Student: The target is a MarR family transcriptional regulator: MPRMAGRILGWLLVSETPHVALQDVAEILHASKGSISTMSRLLMRMGLIERVSLPGERRDYIRLKPGSWSEWFATEAVKIGALRQLAEHGLELLESKSSVSRDRLVEMRDLFAFLEQEYPVLLERWKKKRR

The starting design is a 94-residue minibinder: HSFKSIDDGFQKFFINTLKGDVLYLSIRLELIKDSNPELGKKIQKQIDAAKKLLNVFENDDDGVDPKDIDKWIDDLFNEEVDKEIEEELKKLSQ

Predicted starting complex, target first:
Amino acid sequence: MPRMAGRILGWLLVSETPHVALQDVAEILHASKGSISTMSRLLMRMGLIERVSLPGERRDYIRLKPGSWSEWFATEAVKIGALRQLAEHGLELLESKSSVSRDRLVEMRDLFAFLEQEYPVLLERWKKKRR
Amino acid sequence: HSFKSIDDGFQKFFINTLKGDVLYLSIRLELIKDSNPELGKKIQKQIDAAKKLLNVFENDDDGVDPKDIDKWIDDLFNEEVDKEIEEELKKLSQ
């Protein structure tokens, strides 16, 4: 079952059509509808695929979300901010104590603050290039 | 299947994504748990769900009930808790 997440994603990456019915994916991958449904939900919550409603169609369709990889990368880059926040918390604790060297925490904070600031700029350059 | 290396690659991608979630949420827990213990409990529930999902992927566990997986997905991707965390962290970044 867990491998089905990667198989769904791989199929959508190479599919000749922009959307695929969930039932067709289940048949193609020789998998249960429950397995496909559960792993598709995981992929949707990760922002990699999306449900598509087609007029006049009763079946559920899915597709690779346009811009999904840049959106995924932006989410991962934001997580770097947690390390910056941890370093800032450490520096605040040291301010309430006597004089203790802060150099290593300052280096940590400054690196991750720089990365946190620069990643959105990098992704905007990519998005403008892909227009 | 002829695309085994792609399957293996995506399996590792999901494992590493979930490991990142565990790390990221664990840091948030440490920042918040003393000043807001109730939110800390909600973050711990997200961490536990991420660890459950990670274990499913690391062990390639086909025997897990889909309803349990669905519960862990919902626990991990909890928008209300995520919003509470962001609000609390804004206080810390002031």
């Amino acid at each position: 079952m867990p491998r089905m997440a990667g198989r769904i994603l791989g199929w959508l990456l190479v599919s000749e059509t922009p959307h695929v019915a969930l039932q067709d994916v289940a048949e193609i991958l020789h998998a249960s509808k429950g397995s496909i449904s559960t792993m598709s939900r995981l992929l949707m919550r990760m922002g990699l695929i999306e449900r598509v409603s087609l007029p006049g169609e009763r079946r559920d369709y899915i597709r690779l979300k346009p811009g999904s990889w840049s959106e995924w990368f932006a989410t991962e880059a934001v997580k770097i901010g947690a390390l910056r926040q941890l370093a800032e918390h450490g520096l605040e604790l040291l301010e309430s104590k006597s004089s203790v060297s802060r150099d290593r925490l300052v280096e940590m904070r400054d690196l991750f603050a720089f990365l946190e600031q620069e990643y959105p700029v990098l992704l905007e350059r990519w998005k403008k290039k892909r227009r | 299947h002829s695309f085994k290396s792609i399957d293996d690659g995506f399996q590792k991608f999901f494992i590493n994504t979930l490991k990142g979630d565990v790390l990221y949420l664990s840091i948030r827990l440490e920042l918040i748990k003393d000043s807001n213990p109730e939110l800390g409990k909600k973050i711990q529930k997200q961490i536990d769900a991420a660890k459950k999902l990670l274990n499913v992927f690391e062990n390639d566990d086909d025997g897990v009930d889909p309803k349990d997986i669905d519960k862990w997905i919902d626990d991990l991707f909890n928008e209300e808790v995520d919003k509470e965390i962001e609000e609390e962290l804004k206080k810390l970044s002031q």

Where do they meet?

Tutor: Every structure and outcome here is computed rather than measured. The site is mostly helical. The binder's first helix runs along target G6, L9, M46, W72, K79 and L86, its second meets P2 and A5, and its third covers L42. Binder aspartates pair with target R3, R7, R41, R45 and K79.

Student: The start is our current lead. Binder F14 touches target A5, G6, L43 and M46, and binder I73 touches L42 and R45. Is binding gained or reduced with F14A and I73W?

Tutor: Greatly reduced, by prediction. No reliable bound arrangement emerges. Alanine may leave a cavity, or tryptophan may crowd its neighbours.

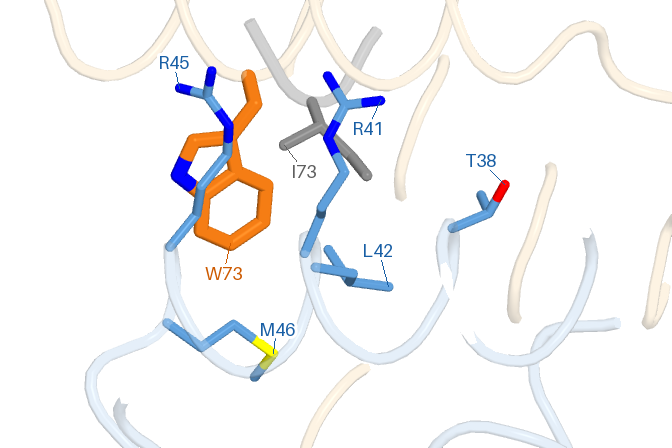
I73W near target L42 and R45, with the old side chain gray, the new one orange and target residues blue. These views use one predicted model apiece and draw its polar contacts as dashes; the description keeps to bonds found in a majority of the models.

Student: Binder D8 and Q11 contact target R3, while F77 rests against target L42, R45 and M46. How do D8F, Q11R and F77M affect the bound state?

Tutor: It is strongly destabilised in the model. F8 reaches target G10 and V14 but gives up a salt bridge, R11 finds no steady partner, and M77 keeps only R45. Lost charge pairing and thinner packing may both matter.

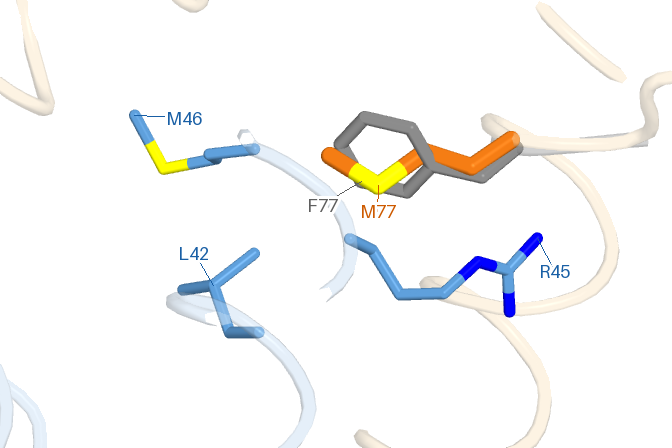
F77M beside target L42, R45 and M46.

Student: Binder D21 pairs with target K79 near E76, and L31 touches target Q85 and H89. What is expected from D21Q and L31F?

Tutor: Probably unchanged binding, so the current lead stays. Q21 hydrogen-bonds to K79, and F31 adds target L86 as binder I27 loses it. The exchanges may cancel.

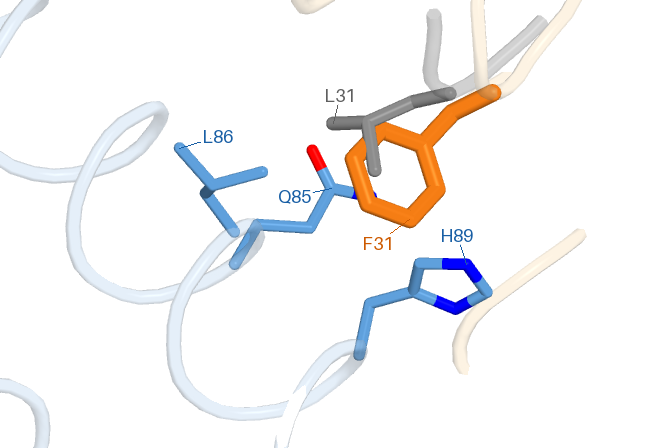
L31F beside target Q85, L86 and H89.

Student: D21V replaces that same K79 partner, and V56A shortens a residue touching target P2. Which binds more tightly, this mutant or the current lead?

Tutor: The current lead, by a wide predicted margin. V21 has no lasting contact and A56 only grazes P2. Target K79 probably prefers a polar partner, which aspartate and glutamine both provide.

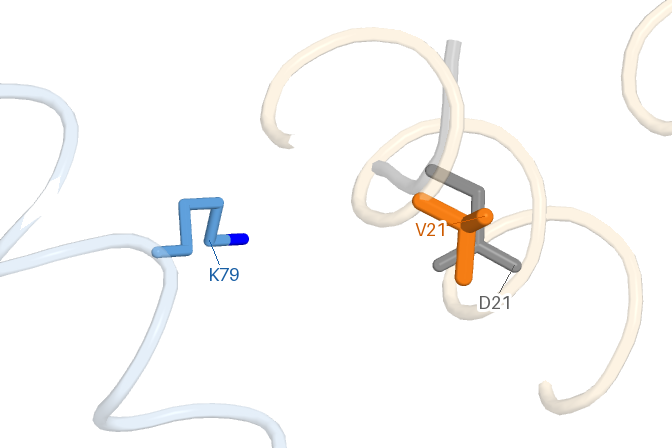
D21V beside target K79.

Student: Binder Y24 lies against target K79 and A82, and V56 against P2. Y24H with V56A: good idea or bad?

Tutor: Good idea; predicted affinity rises, and this becomes the current lead. H24 keeps K79, A56 skims P2, and binder R28 gains a hydrogen bond to the target's V78 backbone. The smaller ring may let the helix settle, though neither substitution is tested alone.

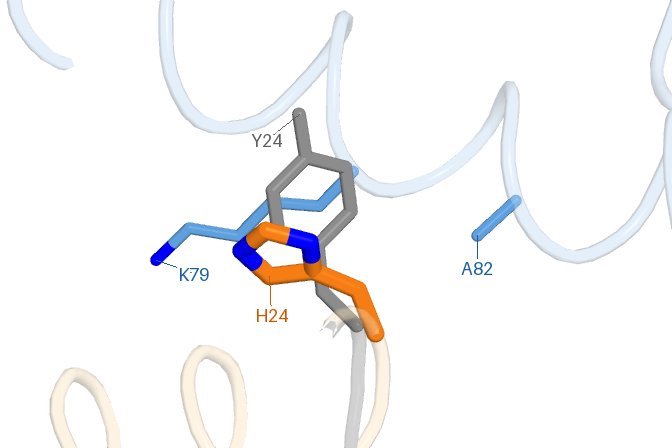
Y24H beside target K79 and A82.

Student: Binder I27 touches target A82 and L86, D60 touches R3, and D70 pairs with R41. Which way would I27R, D60Y and D70Q move binding?

Tutor: Sharply downward in the prediction, with no dependable placement of the binder. Putting charge on a hydrophobic patch while removing a salt bridge could explain it.

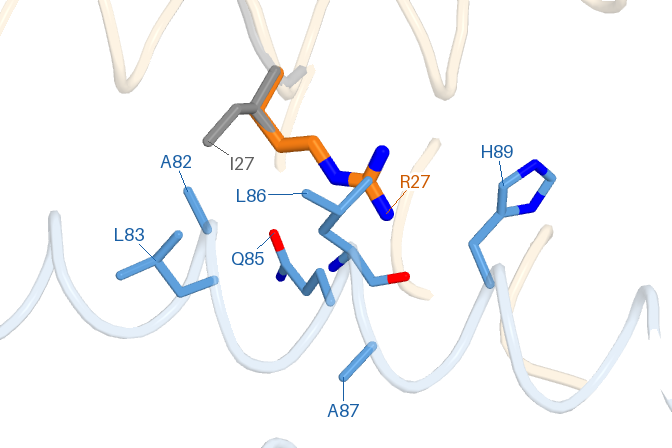
I27R laid onto the earlier design's pose, near target A82 and L86.

Student: Binder T17 grazes target M46, W72, E76 and K79, R28 contacts V78 and A82, and A56 grazes P2. Is binding gained or reduced with T17W, R28E and A56D?

Tutor: Reduced, as modelled. W17 meets target M46 and hydrogen-bonds to E76, and D56 touches P2, but E28 disengages. Glutamate cannot donate arginine's hydrogen bond, which may outweigh the gains.

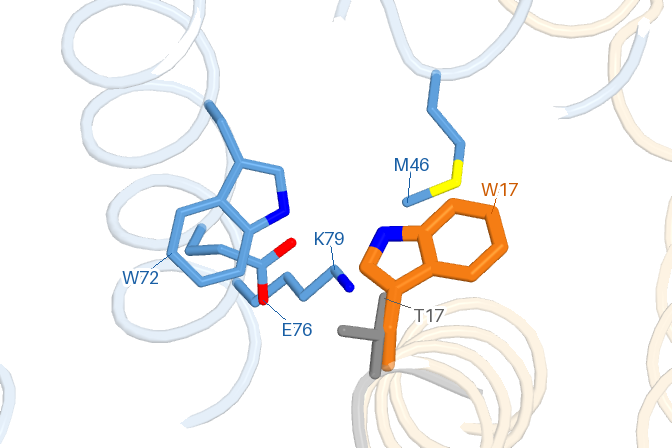
T17W among target M46, W72, E76 and K79.

Student: Binder F13 sits against target W69 and W72, and F77 against L42, R45 and M46. What do F13Y and F77L do to the bound state?

Tutor: They are predicted to destabilise it severely, leaving no trustworthy contacts to read. Burying a hydroxyl or losing the ring at 77 might be responsible.

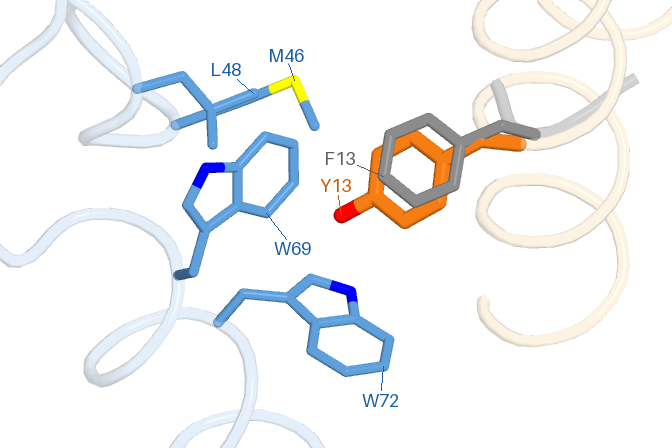
F13Y near target W69 and W72.

Student: Binder L31 now touches target Q85, L86 and H89, while F77 covers its usual patch. What should we expect from L31N and F77W?

Tutor: Probably diminished binding. W77 retains the patch and adds a hydrogen bond to the target's R45 backbone, but N31 only hydrogen-bonds to Q85, and binder R28 loses V78. Lost hydrophobic packing at 31 is a plausible cost.

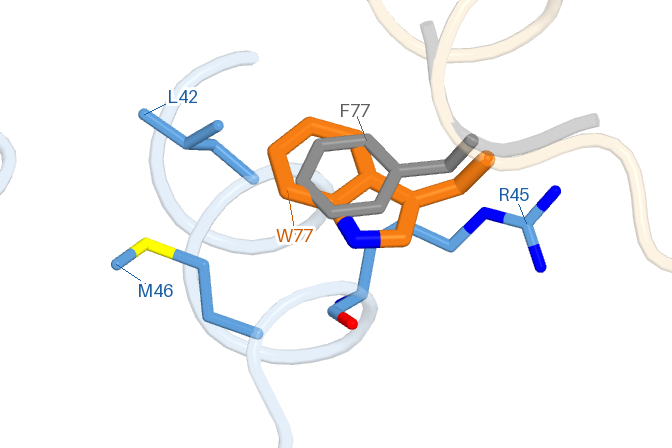
F77W beside target L42, R45 and M46.

Student: Binder D7 touches target R7, and F10 spans target G6, L9, G10, L13 and W69. Which binds more tightly, the current lead or the mutant with D7E and F10L?

Tutor: The mutant is predicted to, and becomes the current lead. E7 still touches R7, while L10 keeps just G6 and L9. These reduced contacts don't explain the gain.

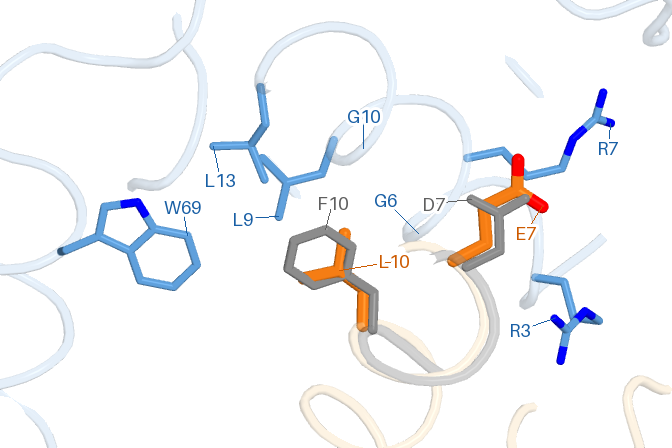
F10L and D7E near target G6, R7, L9 and L13.

Student: Binder H24 touches target K79, and F57 touches P2, A5 and L42. Are H24Y and F57Y a good idea?

Tutor: A bad one; predicted binding drops. Y24 regains target A82, but binder R28 loses its V78 bond. Y57 leaves A5 and L42, touching target P2 and R3 and hydrogen-bonding to the G6 backbone. Its hydroxyl may draw the ring out of a hydrophobic seat.

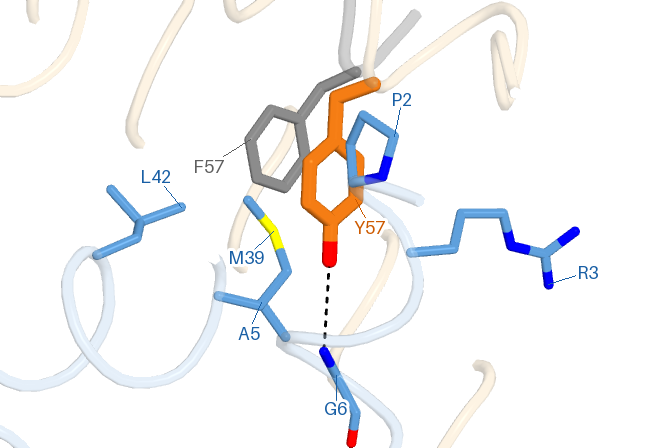
F57Y among target P2, R3, A5, G6 and L42.

Student: Binder Q11 touches target R3, I27 touches A82 and L86, and R28 touches A82 while hydrogen-bonding to V78 and Q85. Where would Q11N, I27A and R28Y move binding?

Tutor: Downward, in the model. N11 adds hydrogen bonds to the target backbone at R3 and G6, but A27 keeps only L86 and Y28 only A82. Binder D8 also loses its R3 salt bridge. Those losses probably dominate.

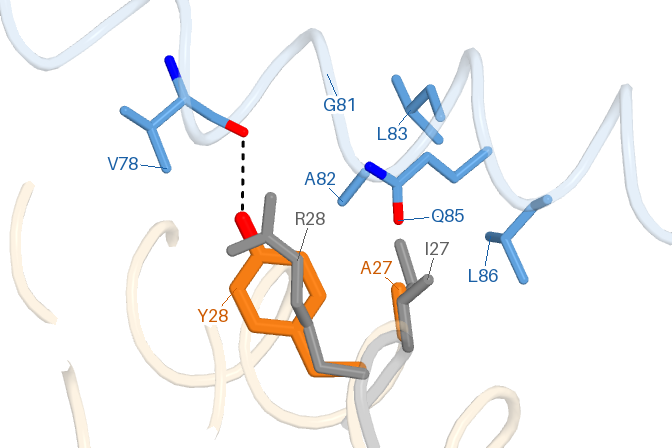
R28Y and I27A near target V78, A82, Q85 and L86.

Student: Binder F14 contacts target A5, L43 and M46, D60 contacts R3, and I73 contacts L42 and R45. Do F14I, D60E and I73Y gain or reduce binding?

Tutor: They greatly reduce predicted binding. E60 forms a salt bridge with R3 and Y73 adds M46, but I14 misses L43 and binder F77 loses L42. Isoleucine may underfill the pocket while tyrosine displaces F77.

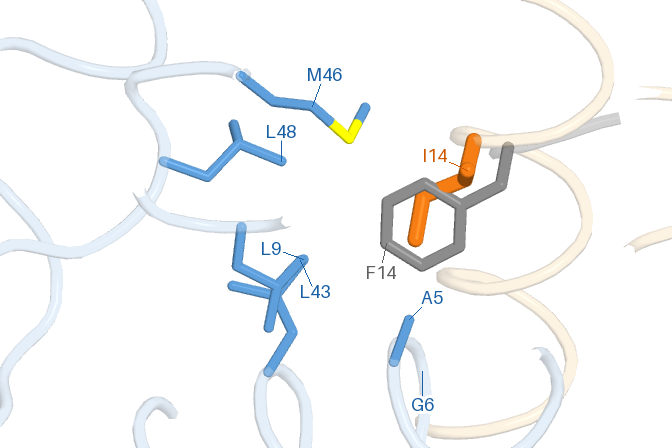
F14I among target A5, L43 and M46.

Student: With binder D60 on target R3, and F77 on L42, R45 and M46, how do D60E and F77Y affect the bound state?

Tutor: Its predicted stability is essentially unaltered, so neither is kept. E60 gains the R3 salt bridge, while Y77 loses M46 but holds the rest. D60E therefore seems an unlikely cause of the previous drop.

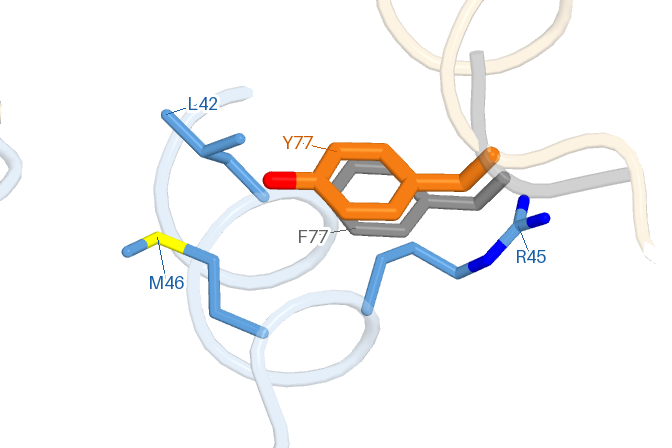
F77Y beside target L42, R45 and M46.

Student: D60I and D70W replace the binder's acids beside target R3 and R41. What is the expected outcome?

Tutor: Probably much weaker binding. I60 shifts to target M1, W70 lies against R41 without a salt bridge, and binder R28 loses V78 and A82. These target arginines seem to prefer acidic neighbours.

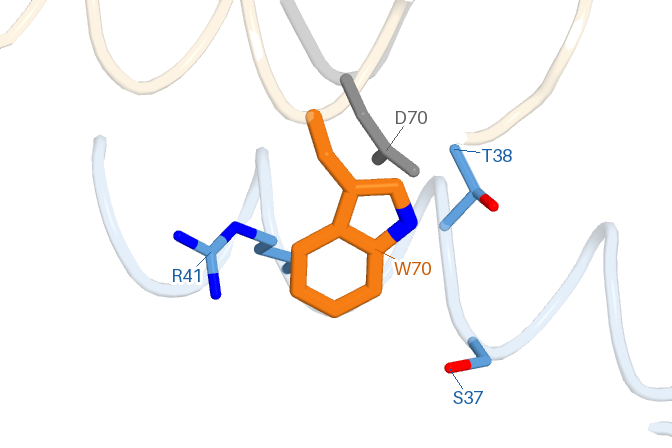
D70W beside target S37, T38 and R41.

Student: Binder T17 hydrogen-bonds through its backbone to target K79, while binder L18 and A49 have no steady target partners. Which binds more tightly, the current lead or the mutant with T17Y, L18F and A49G?

Tutor: The mutant, by prediction, so it becomes the current lead. Y17 keeps that bond and lies against target M46 and W72, F18 reaches L42, and G49 stays out of contact. The rings plausibly fill spare hydrophobic space, though individual contributions are unresolved.

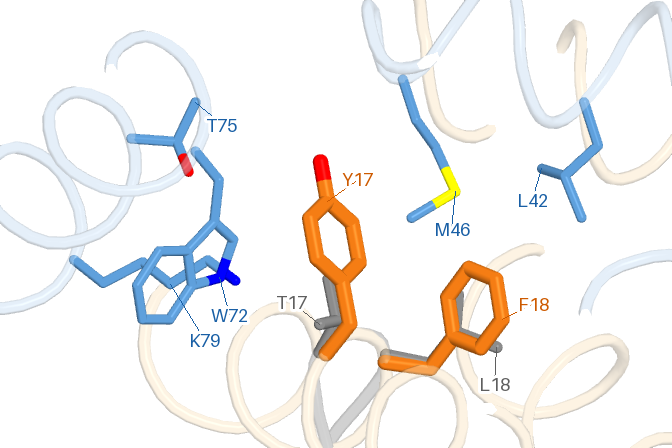
T17Y and L18F near target L42, M46, W72 and K79.

Student: Binder Y17 holds those contacts, and F14 sits against target A5, L43 and M46. F14N with Y17R: good idea or bad?

Tutor: Bad idea; computed binding falls. N14 merely brushes the pocket, and R17 keeps M46 but loses W72 and brings positive charge near K79. Both likely suit this surface less well than aromatic rings.

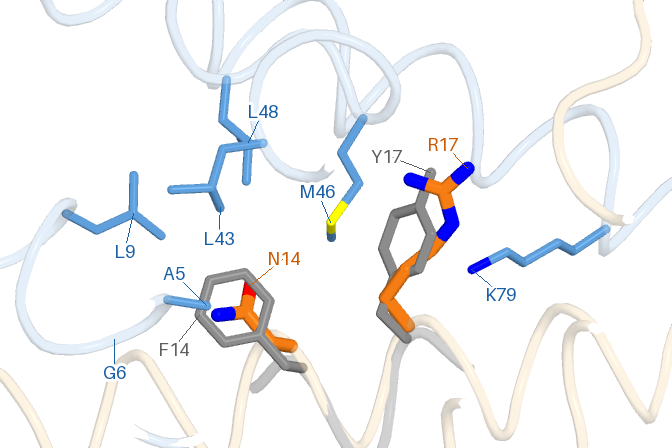
F14N and Y17R near target A5, L43, M46 and K79.

Student: Which design comes out best overall?

Tutor: The one carrying D7E, F10L, T17Y, L18F, Y24H, A49G and V56A. Its interface is confidently modelled, and it is predicted to bind far better than the start: HSFKSIEDGLQKFFINYFKGDVLHLSIRLELIKDSNPELGKKIQKQIDGAKKLLNAFENDDDGVDPKDIDKWIDDLFNEEVDKEIEEELKKLSQ

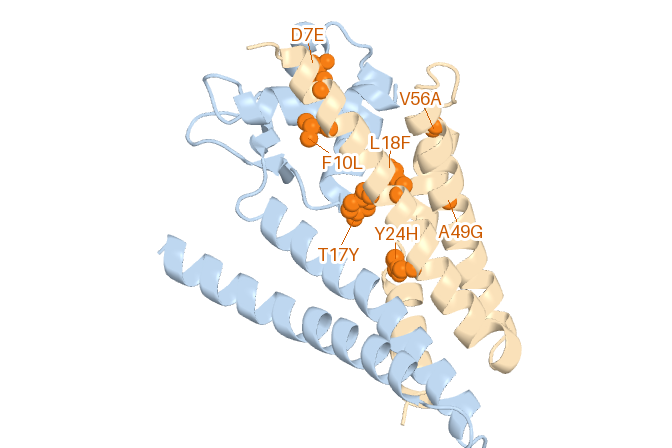
The final complex, with the target pale blue, the binder pale orange and side chains differing from the start as orange spheres.

Student: So what does this target want from a binder?

Tutor: Substitutions come in groups here, so single-position lessons are inferences. The predictions favor an aromatic centre: binder F13 against target W69 and W72, F14 against A5, L43 and M46, Y17 against M46 and W72, and F18, F57 and F77 around L42. Binder I27, L31 and I73 extend the hydrophobic packing, while the smaller L10 and H24 suffice at their positions.

Around that centre, they favor binder acids at 8, 60, 70 and 74 facing target R3, R41 and R45, a polar residue at 21 for K79, and arginine at 28 to reach the V78 backbone. They argue against removing the rings at 14 or 77, enlarging 73, making 27 or 31 polar, or trading those acids for hydrophobic side chains.